Q: The target is a CoA-binding domain-containing protein from Bacteroidota, possibly just one domain of it.

Target sequence: MSKKTLVLGASLKAERYSNIVIHRLRKYNVETVAIGLRPGTIDDVAIDTDLVPYEDVDTVTLYLNPQRQEPYYEYILSLNPNRVIFNPGTENPTFYKKLQNDGVEVEVACTLVMLGTKQY

Starting binder sequence: SDEEIVAAVLLRGALEEPKLRPRIHRLLKGIPSLEEMARFLRKNFSIAEMARLYAREMGRPMADDQ

Modelled complex:
């Protein structure tokens, strides 16, 4: 089963991990949607610049530092994902509590590592 | 492949563990498949530990705050 994934903090710059992860997710046939500051396309995934109310998002993977996460707390909760992945540098204990109170799994991990080691 | 690069980066980071070093050298001497490398890593590290190893070895921030 595909774990439909929102990449939050997507970048058009090929050297950024949020760009690399979109390519990797699509290589693994994971359904992928993306939100970032600049519109564009990575592989077959469009970057939305608005807070699109995507349906059936299983996983949110964060590429934003904790301060930049704050405007997205209610949006992410509204998507009702099964899990949120906190990649290195995005760890946010304040947000963990909000997610856990809503029954959302918090994964302190790295999506690239999870994909590369078959743990996604 | 990209998966082999992830595994190689993690194994390189794991060499800093003296008790794992002989086992990593033995694994690499056998010219391991991707699955063998991944299985070794899963047996010896939690996903959180692997994430920290990967970030340390890559040396670039993963949070795209700019």

All structures and outcomes here come from computation rather than measurement.

The first design swaps L34I in the binder's third helix, where leucine only grazes target G116. With that difference alone, does predicted binding stay the same?

A: Yes, about the same. The isoleucine makes no lasting target contact, so this position seems to contribute little. The starting binder remains the best design so far.

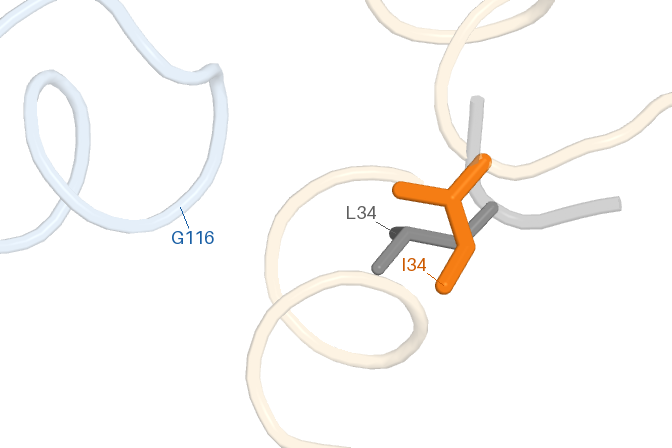
L34I beside target G116, with the old side chain gray, the new one orange and target residues blue. Dashes in these pictures mark polar contacts in a single prediction; the text counts only contacts that most of the models share.

Q: Binder A55, in the fourth helix, rests against target P88. Does A55P leave predicted binding better or worse?

A: Far worse, and the model cannot place the binder with confidence. Proline lacks a backbone amide hydrogen and probably distorts the helix where it meets the target.

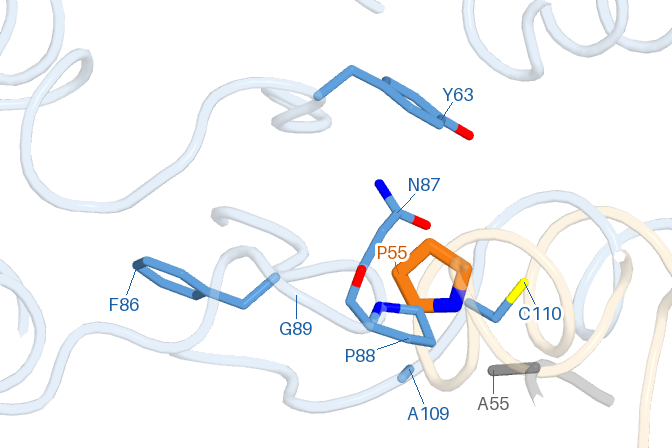
A55P laid onto the earlier pose, near target P88, G89 and C110.

Q: R60, in the binder's tail loop, hydrogen-bonds to the backbone of target E15 and lies against Y17. True or false: R60F is predicted to bind less tightly.

A: True, by a wide margin, and no reliable pose emerges. Phenylalanine offers neither a positive charge nor a hydrogen-bond donor, which likely makes it a poor partner for E15.

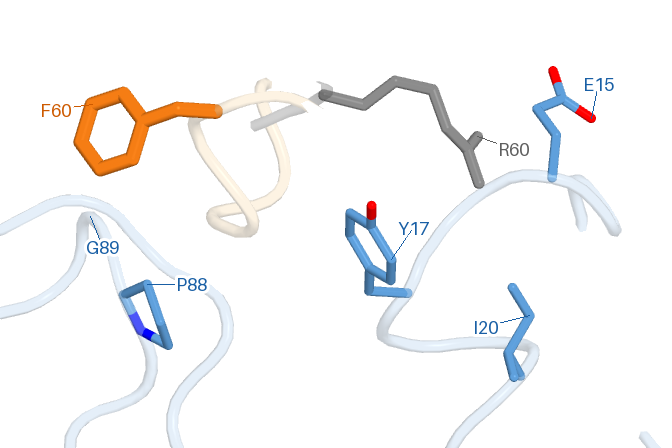
R60F with target E15, Y17 and I20.

Q: Is A55I, replacing that alanine against target P88, a favourable swap in the predictions?

A: No, strongly unfavourable, leaving the binding arrangement uncertain. Isoleucine is hydrophobic but branched and much bulkier, so the space beside P88 may be too tight for it.

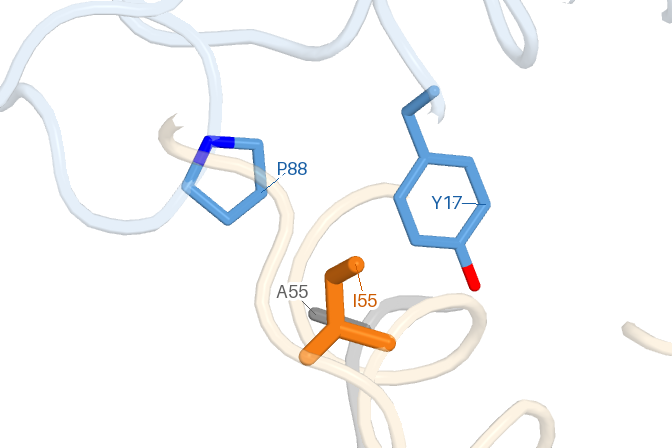
A55I with target Y17 and P88.

Q: Binder D2, in the first helix, leans on target R24 and forms salt bridges with R24 and K27. In the model, does D2R tighten or loosen the complex?

A: It loosens it greatly, and no dependable pose is found. Reversing the charge presumably turns attraction to this basic patch into repulsion.

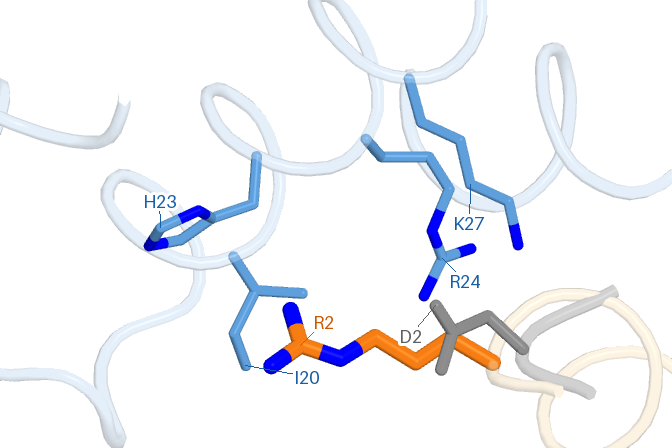
D2R with target H23, R24 and K27.

Q: Characterise the predicted outcome of A55R, again at the alanine touching target P88.

A: Severely impaired binding, with no trustworthy placement. Proline, isoleucine and arginine all fare badly here, suggesting that this spot needs a small residue comfortable in a helix.

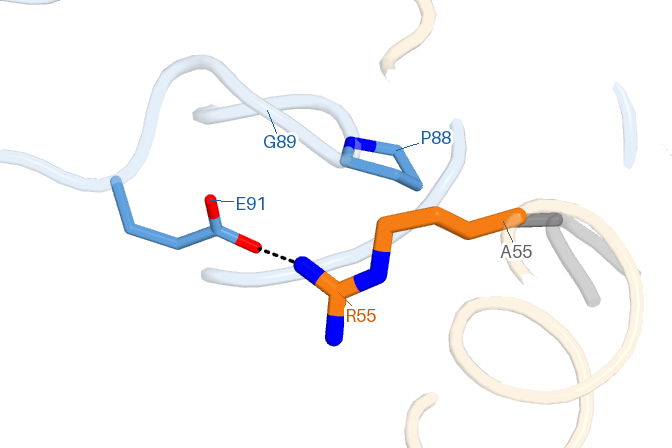
A55R with target P88, G89 and E91.

Q: Binder A63, in the tail, touches target N65 and G89. If A63T is the only difference, does predicted binding hold steady?

A: Yes, roughly. Threonine keeps those contacts and reaches target Y63, while binder D65 loses its backbone hydrogen bond to target R68. The gain and loss may cancel, and alanine stays.

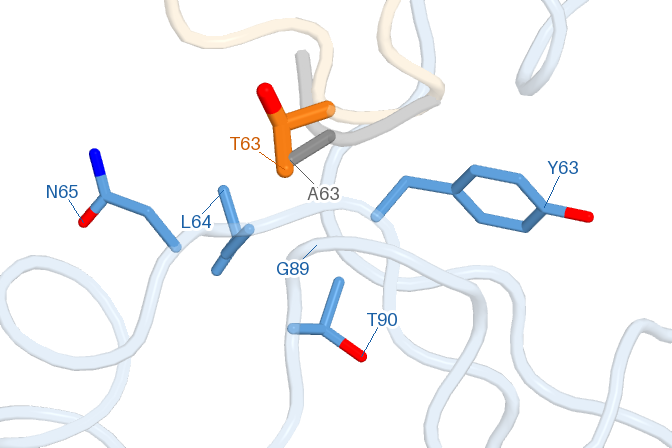
A63T with target Y63, N65 and G89.

Q: Binder I47, in the fourth helix, sits against target A109 and M114. Does I47R make modelled binding better or worse?

A: Better. Arginine lies along target E107, forms a salt bridge with it and hydrogen-bonds to Q119, despite approaching the positive R83. Binder A51 also gains contact with target P88. A long polar side chain seems to suit this partly polar surface, and I47R carries forward into the best design so far.

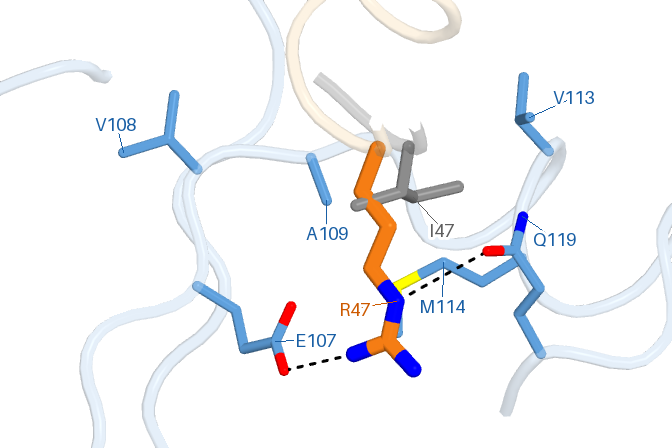
I47R with target E107, A109, M114 and Q119.

Q: Binder I5, in the first helix, has no consistent target contact. True or false: adding I5V weakens predicted binding.

A: False, it strengthens it. Valine has no consistent contact here either. Binder A63 gains a backbone hydrogen bond to target R16, and binder R47 loses its bond to Q119. These shifts do not clearly explain the gain, but I5V is kept alongside I47R.

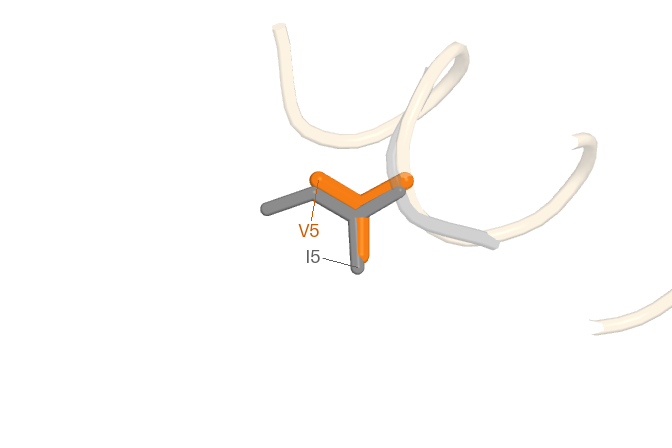
I5V, with no target residue close enough to draw.

Q: Does the model favour R60Q, replacing the arginine that bonds to target E15's backbone and touches Y17?

A: No, it is unfavourable. Glutamine stays against Y17 but loses the E15 bond. Binder A63 also loses its bond to target R16, though binder E35 gains a salt bridge with target K118. As with phenylalanine, the missing positive charge may be the cost, so arginine stays.

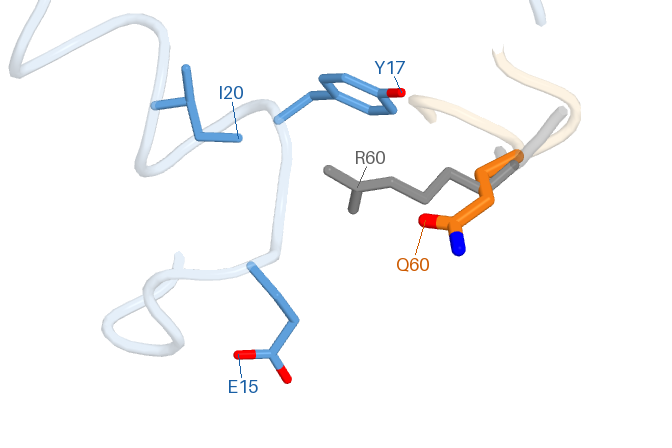
R60Q with target E15, Y17 and I20.

Q: Binder L11, in the first helix, makes no sustained contact with the target. Does L11R tighten or loosen the modelled complex?

A: It tightens it greatly, although arginine makes no sustained contact either. Binder D2 now hydrogen-bonds to target Y28 and nestles against Y28 and G116, giving up its packing on R24, while binder E3 lets go of Y28. The effect looks indirect, perhaps a repositioning of the helix. The best design so far becomes I47R+I5V+L11R.

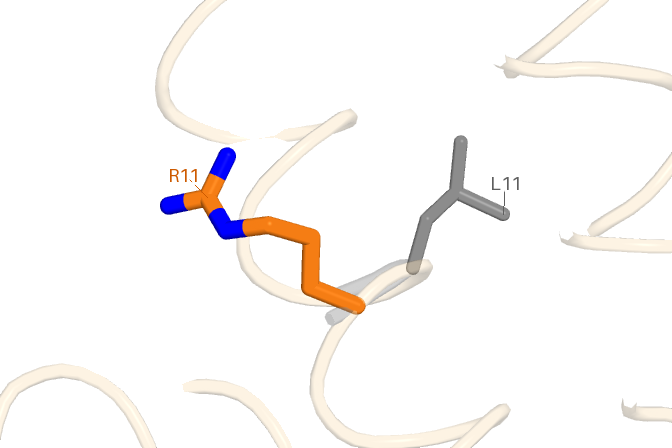
L11R, with the old binder laid onto the new pose and no target residue close enough to draw.

Q: Binder D65, in the tail, now hydrogen-bonds to target N65 and forms a salt bridge with R68. What is the predicted effect of D65E?

A: Essentially unchanged binding. The longer acid turns to target R16, making a salt bridge, a backbone hydrogen bond and close contact, while binder D64 stops packing against R16. Trading one arginine partner for another apparently gains nothing, and aspartate stays.

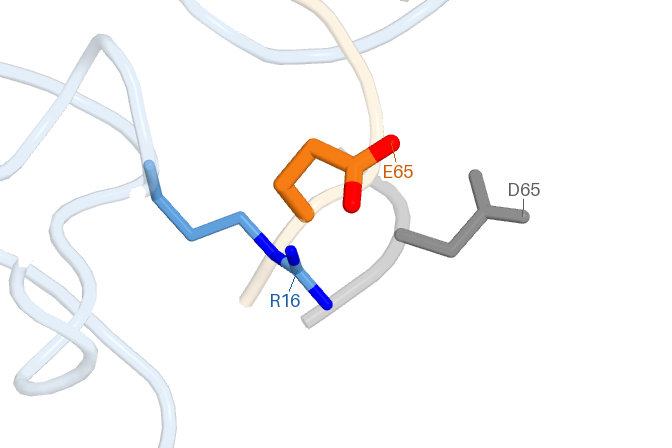
D65E beside target R16, with the old binder laid onto the new pose.

Q: Binder R47 now rests on target M114 and Q119. With R47Q alone, does predicted binding remain the same?

A: Yes, about the same. Glutamine only brushes target E107, V108, A109, M114 and Q119, and binder D64 loses its packing against target R16. A positive charge therefore seems dispensable at position 47 in this background. The swap is not kept.

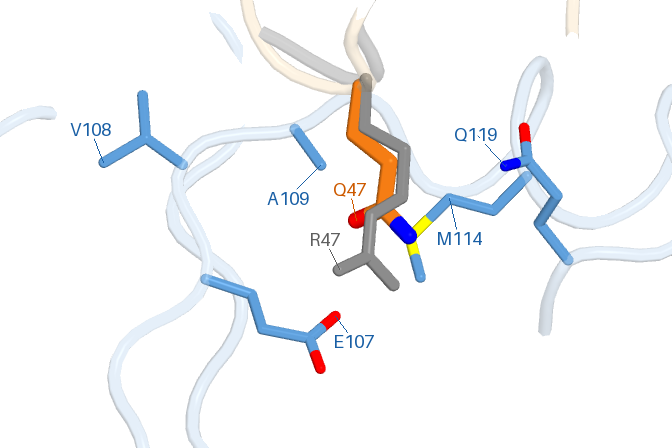
R47Q with target E107, M114 and Q119.

Q: Binder M62, in the tail, lies against target Y17, P88 and C110. Is M62Q predicted to bind better or worse?

A: Neither, it looks about equal. Glutamine keeps Y17 and P88 and exchanges C110 for target Y63, while binder A51 loses touch with P88. Similar length and flexibility may matter more here than hydrophobicity. Methionine stays.

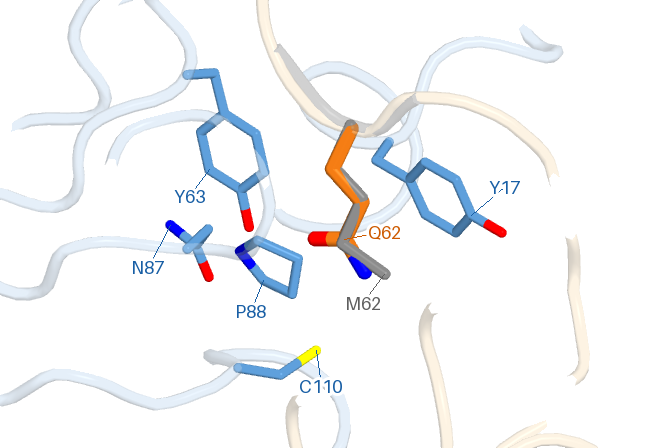
M62Q with target Y17, Y63, P88 and C110.

Q: Binder A51, in the fourth helix, fits against target P88, A109 and C110. True or false: A51L lowers predicted affinity.

A: True, and sharply, with no convincing pose. Like binder A55 one turn along, this alanine probably lets the helix lie close to the target, and leucine would wedge them apart.

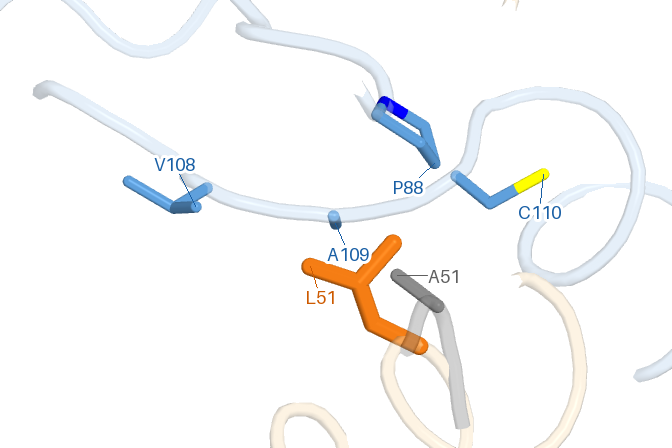
A51L with target P88, A109 and C110.

Q: Is R60K expected to be favourable, given the arginine's bond to target E15's backbone and its contact with Y17?

A: It is neutral, and arginine stays. Lysine only skims E15 and Y17, yet holds up where glutamine and phenylalanine do not. That suggests the positive charge, plausibly attracted to E15, matters more than the particular hydrogen bond.

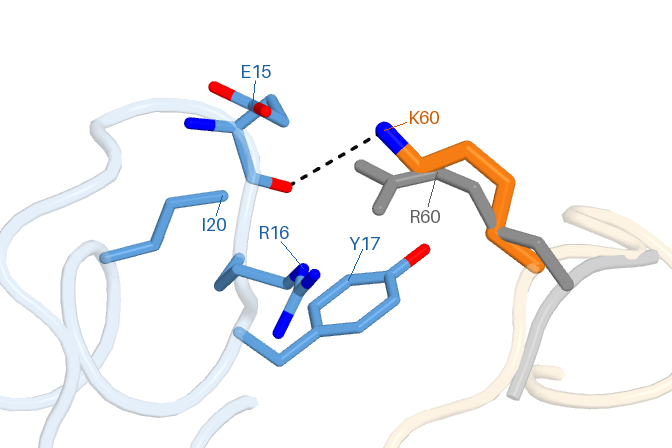
R60K with target E15, R16 and Y17.

Q: Does R47K, replacing the arginine against target M114 and Q119, tighten or loosen the computed complex?

A: Neither, so it is not adopted. Lysine keeps both contacts and adds a salt bridge with target E107. Arginine, glutamine and lysine fare alike, so a flexible polar side chain seems sufficient, with or without that bridge.

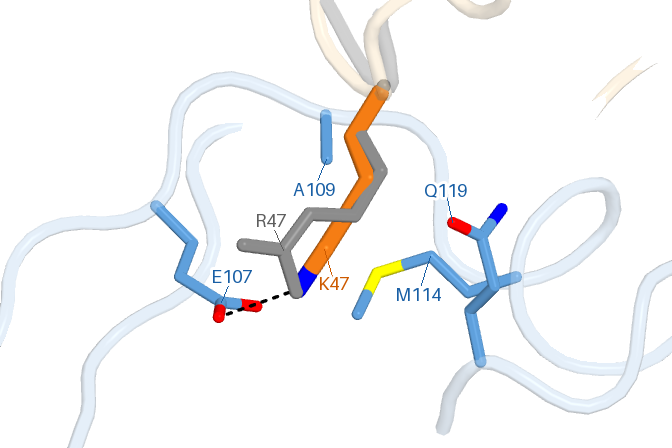
R47K with target E107, M114 and Q119.

Q: Binder M50, in the fourth helix, presses on target V113. How does M50V fare in the predictions?

A: Binding is badly impaired. Valine still touches V113, but binder L41 loses contact with target T117. Being shorter, branched and less suited to helices, valine may fill the space poorly and unsettle nearby packing. Methionine stays.

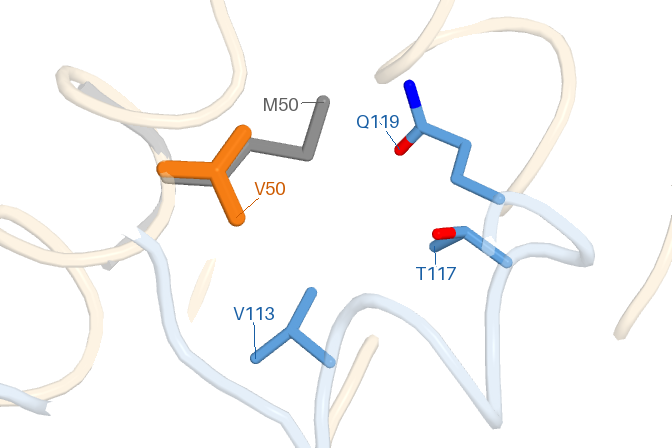
M50V with target V113, T117 and Q119.

Q: Binder R42, in the third helix, hydrogen-bonds to the backbone of target T117 and touches Q119. If R42N is the only swap, does predicted binding stay level?

A: Yes, roughly. Asparagine preserves both interactions, while binder R47 shifts its packing from target Q119 to E107. A hydrogen-bond donor appears to be enough here, even without charge. Arginine stays.

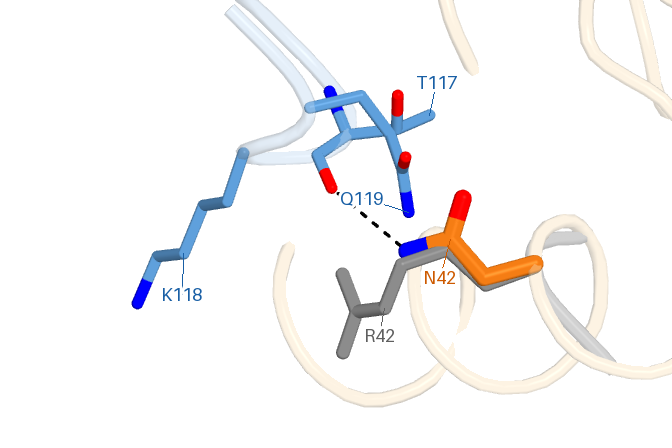
R42N with target T117, K118 and Q119.

Q: Which design is best overall?

A: I5V+L11R+I47R, which has a confidently modelled interface and is predicted to bind far better than the starting binder.

Its sequence is: SDEEVVAAVLRRGALEEPKLRPRIHRLLKGIPSLEEMARFLRKNFSRAEMARLYAREMGRPMADDQ

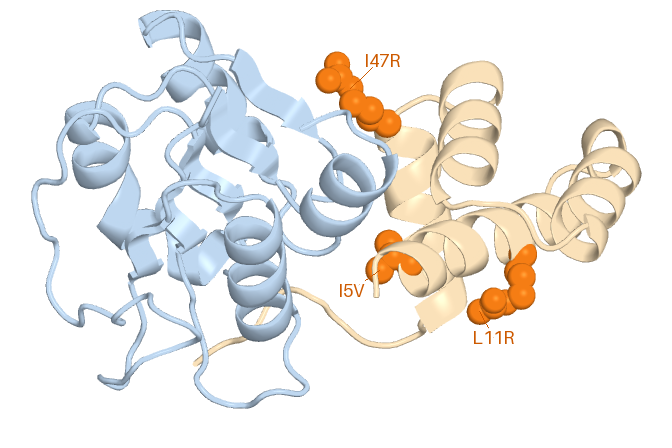
The whole final complex, with the target pale blue, the binder pale orange and side chains that differ from the start as orange spheres.

Q: What does this target want from a binder?

A: The predictions favour a close-fitting helix across target P88, A109, C110 and V113. That means small residues at binder positions 51 and 55, and methionine rather than valine at 50. Binder Y54 adds packing against target Y17, C110 and V113, while V5, V6 and V9 meet the stretch from L112 to G116, and A38 and L41 touch T117.

Around this core, they favour an acid at binder position 2 facing target R24 and K27, and a positive side chain at 60 near target E15 and Y17. Position 47 suits a long polar residue, 42 a donor for target T117's backbone, and 62 either methionine or glutamine. The binder's acidic D64 and D65 pair with target R16 and R68, and E35 with K118. Valine at 5 and arginine at 11 are also favoured, for reasons direct contacts leave unclear.

The predictions warn against bulk at binder positions 51 and 55, proline at 55, a short branched residue at 50, a positive charge at 2, and losing the positive charge at 60.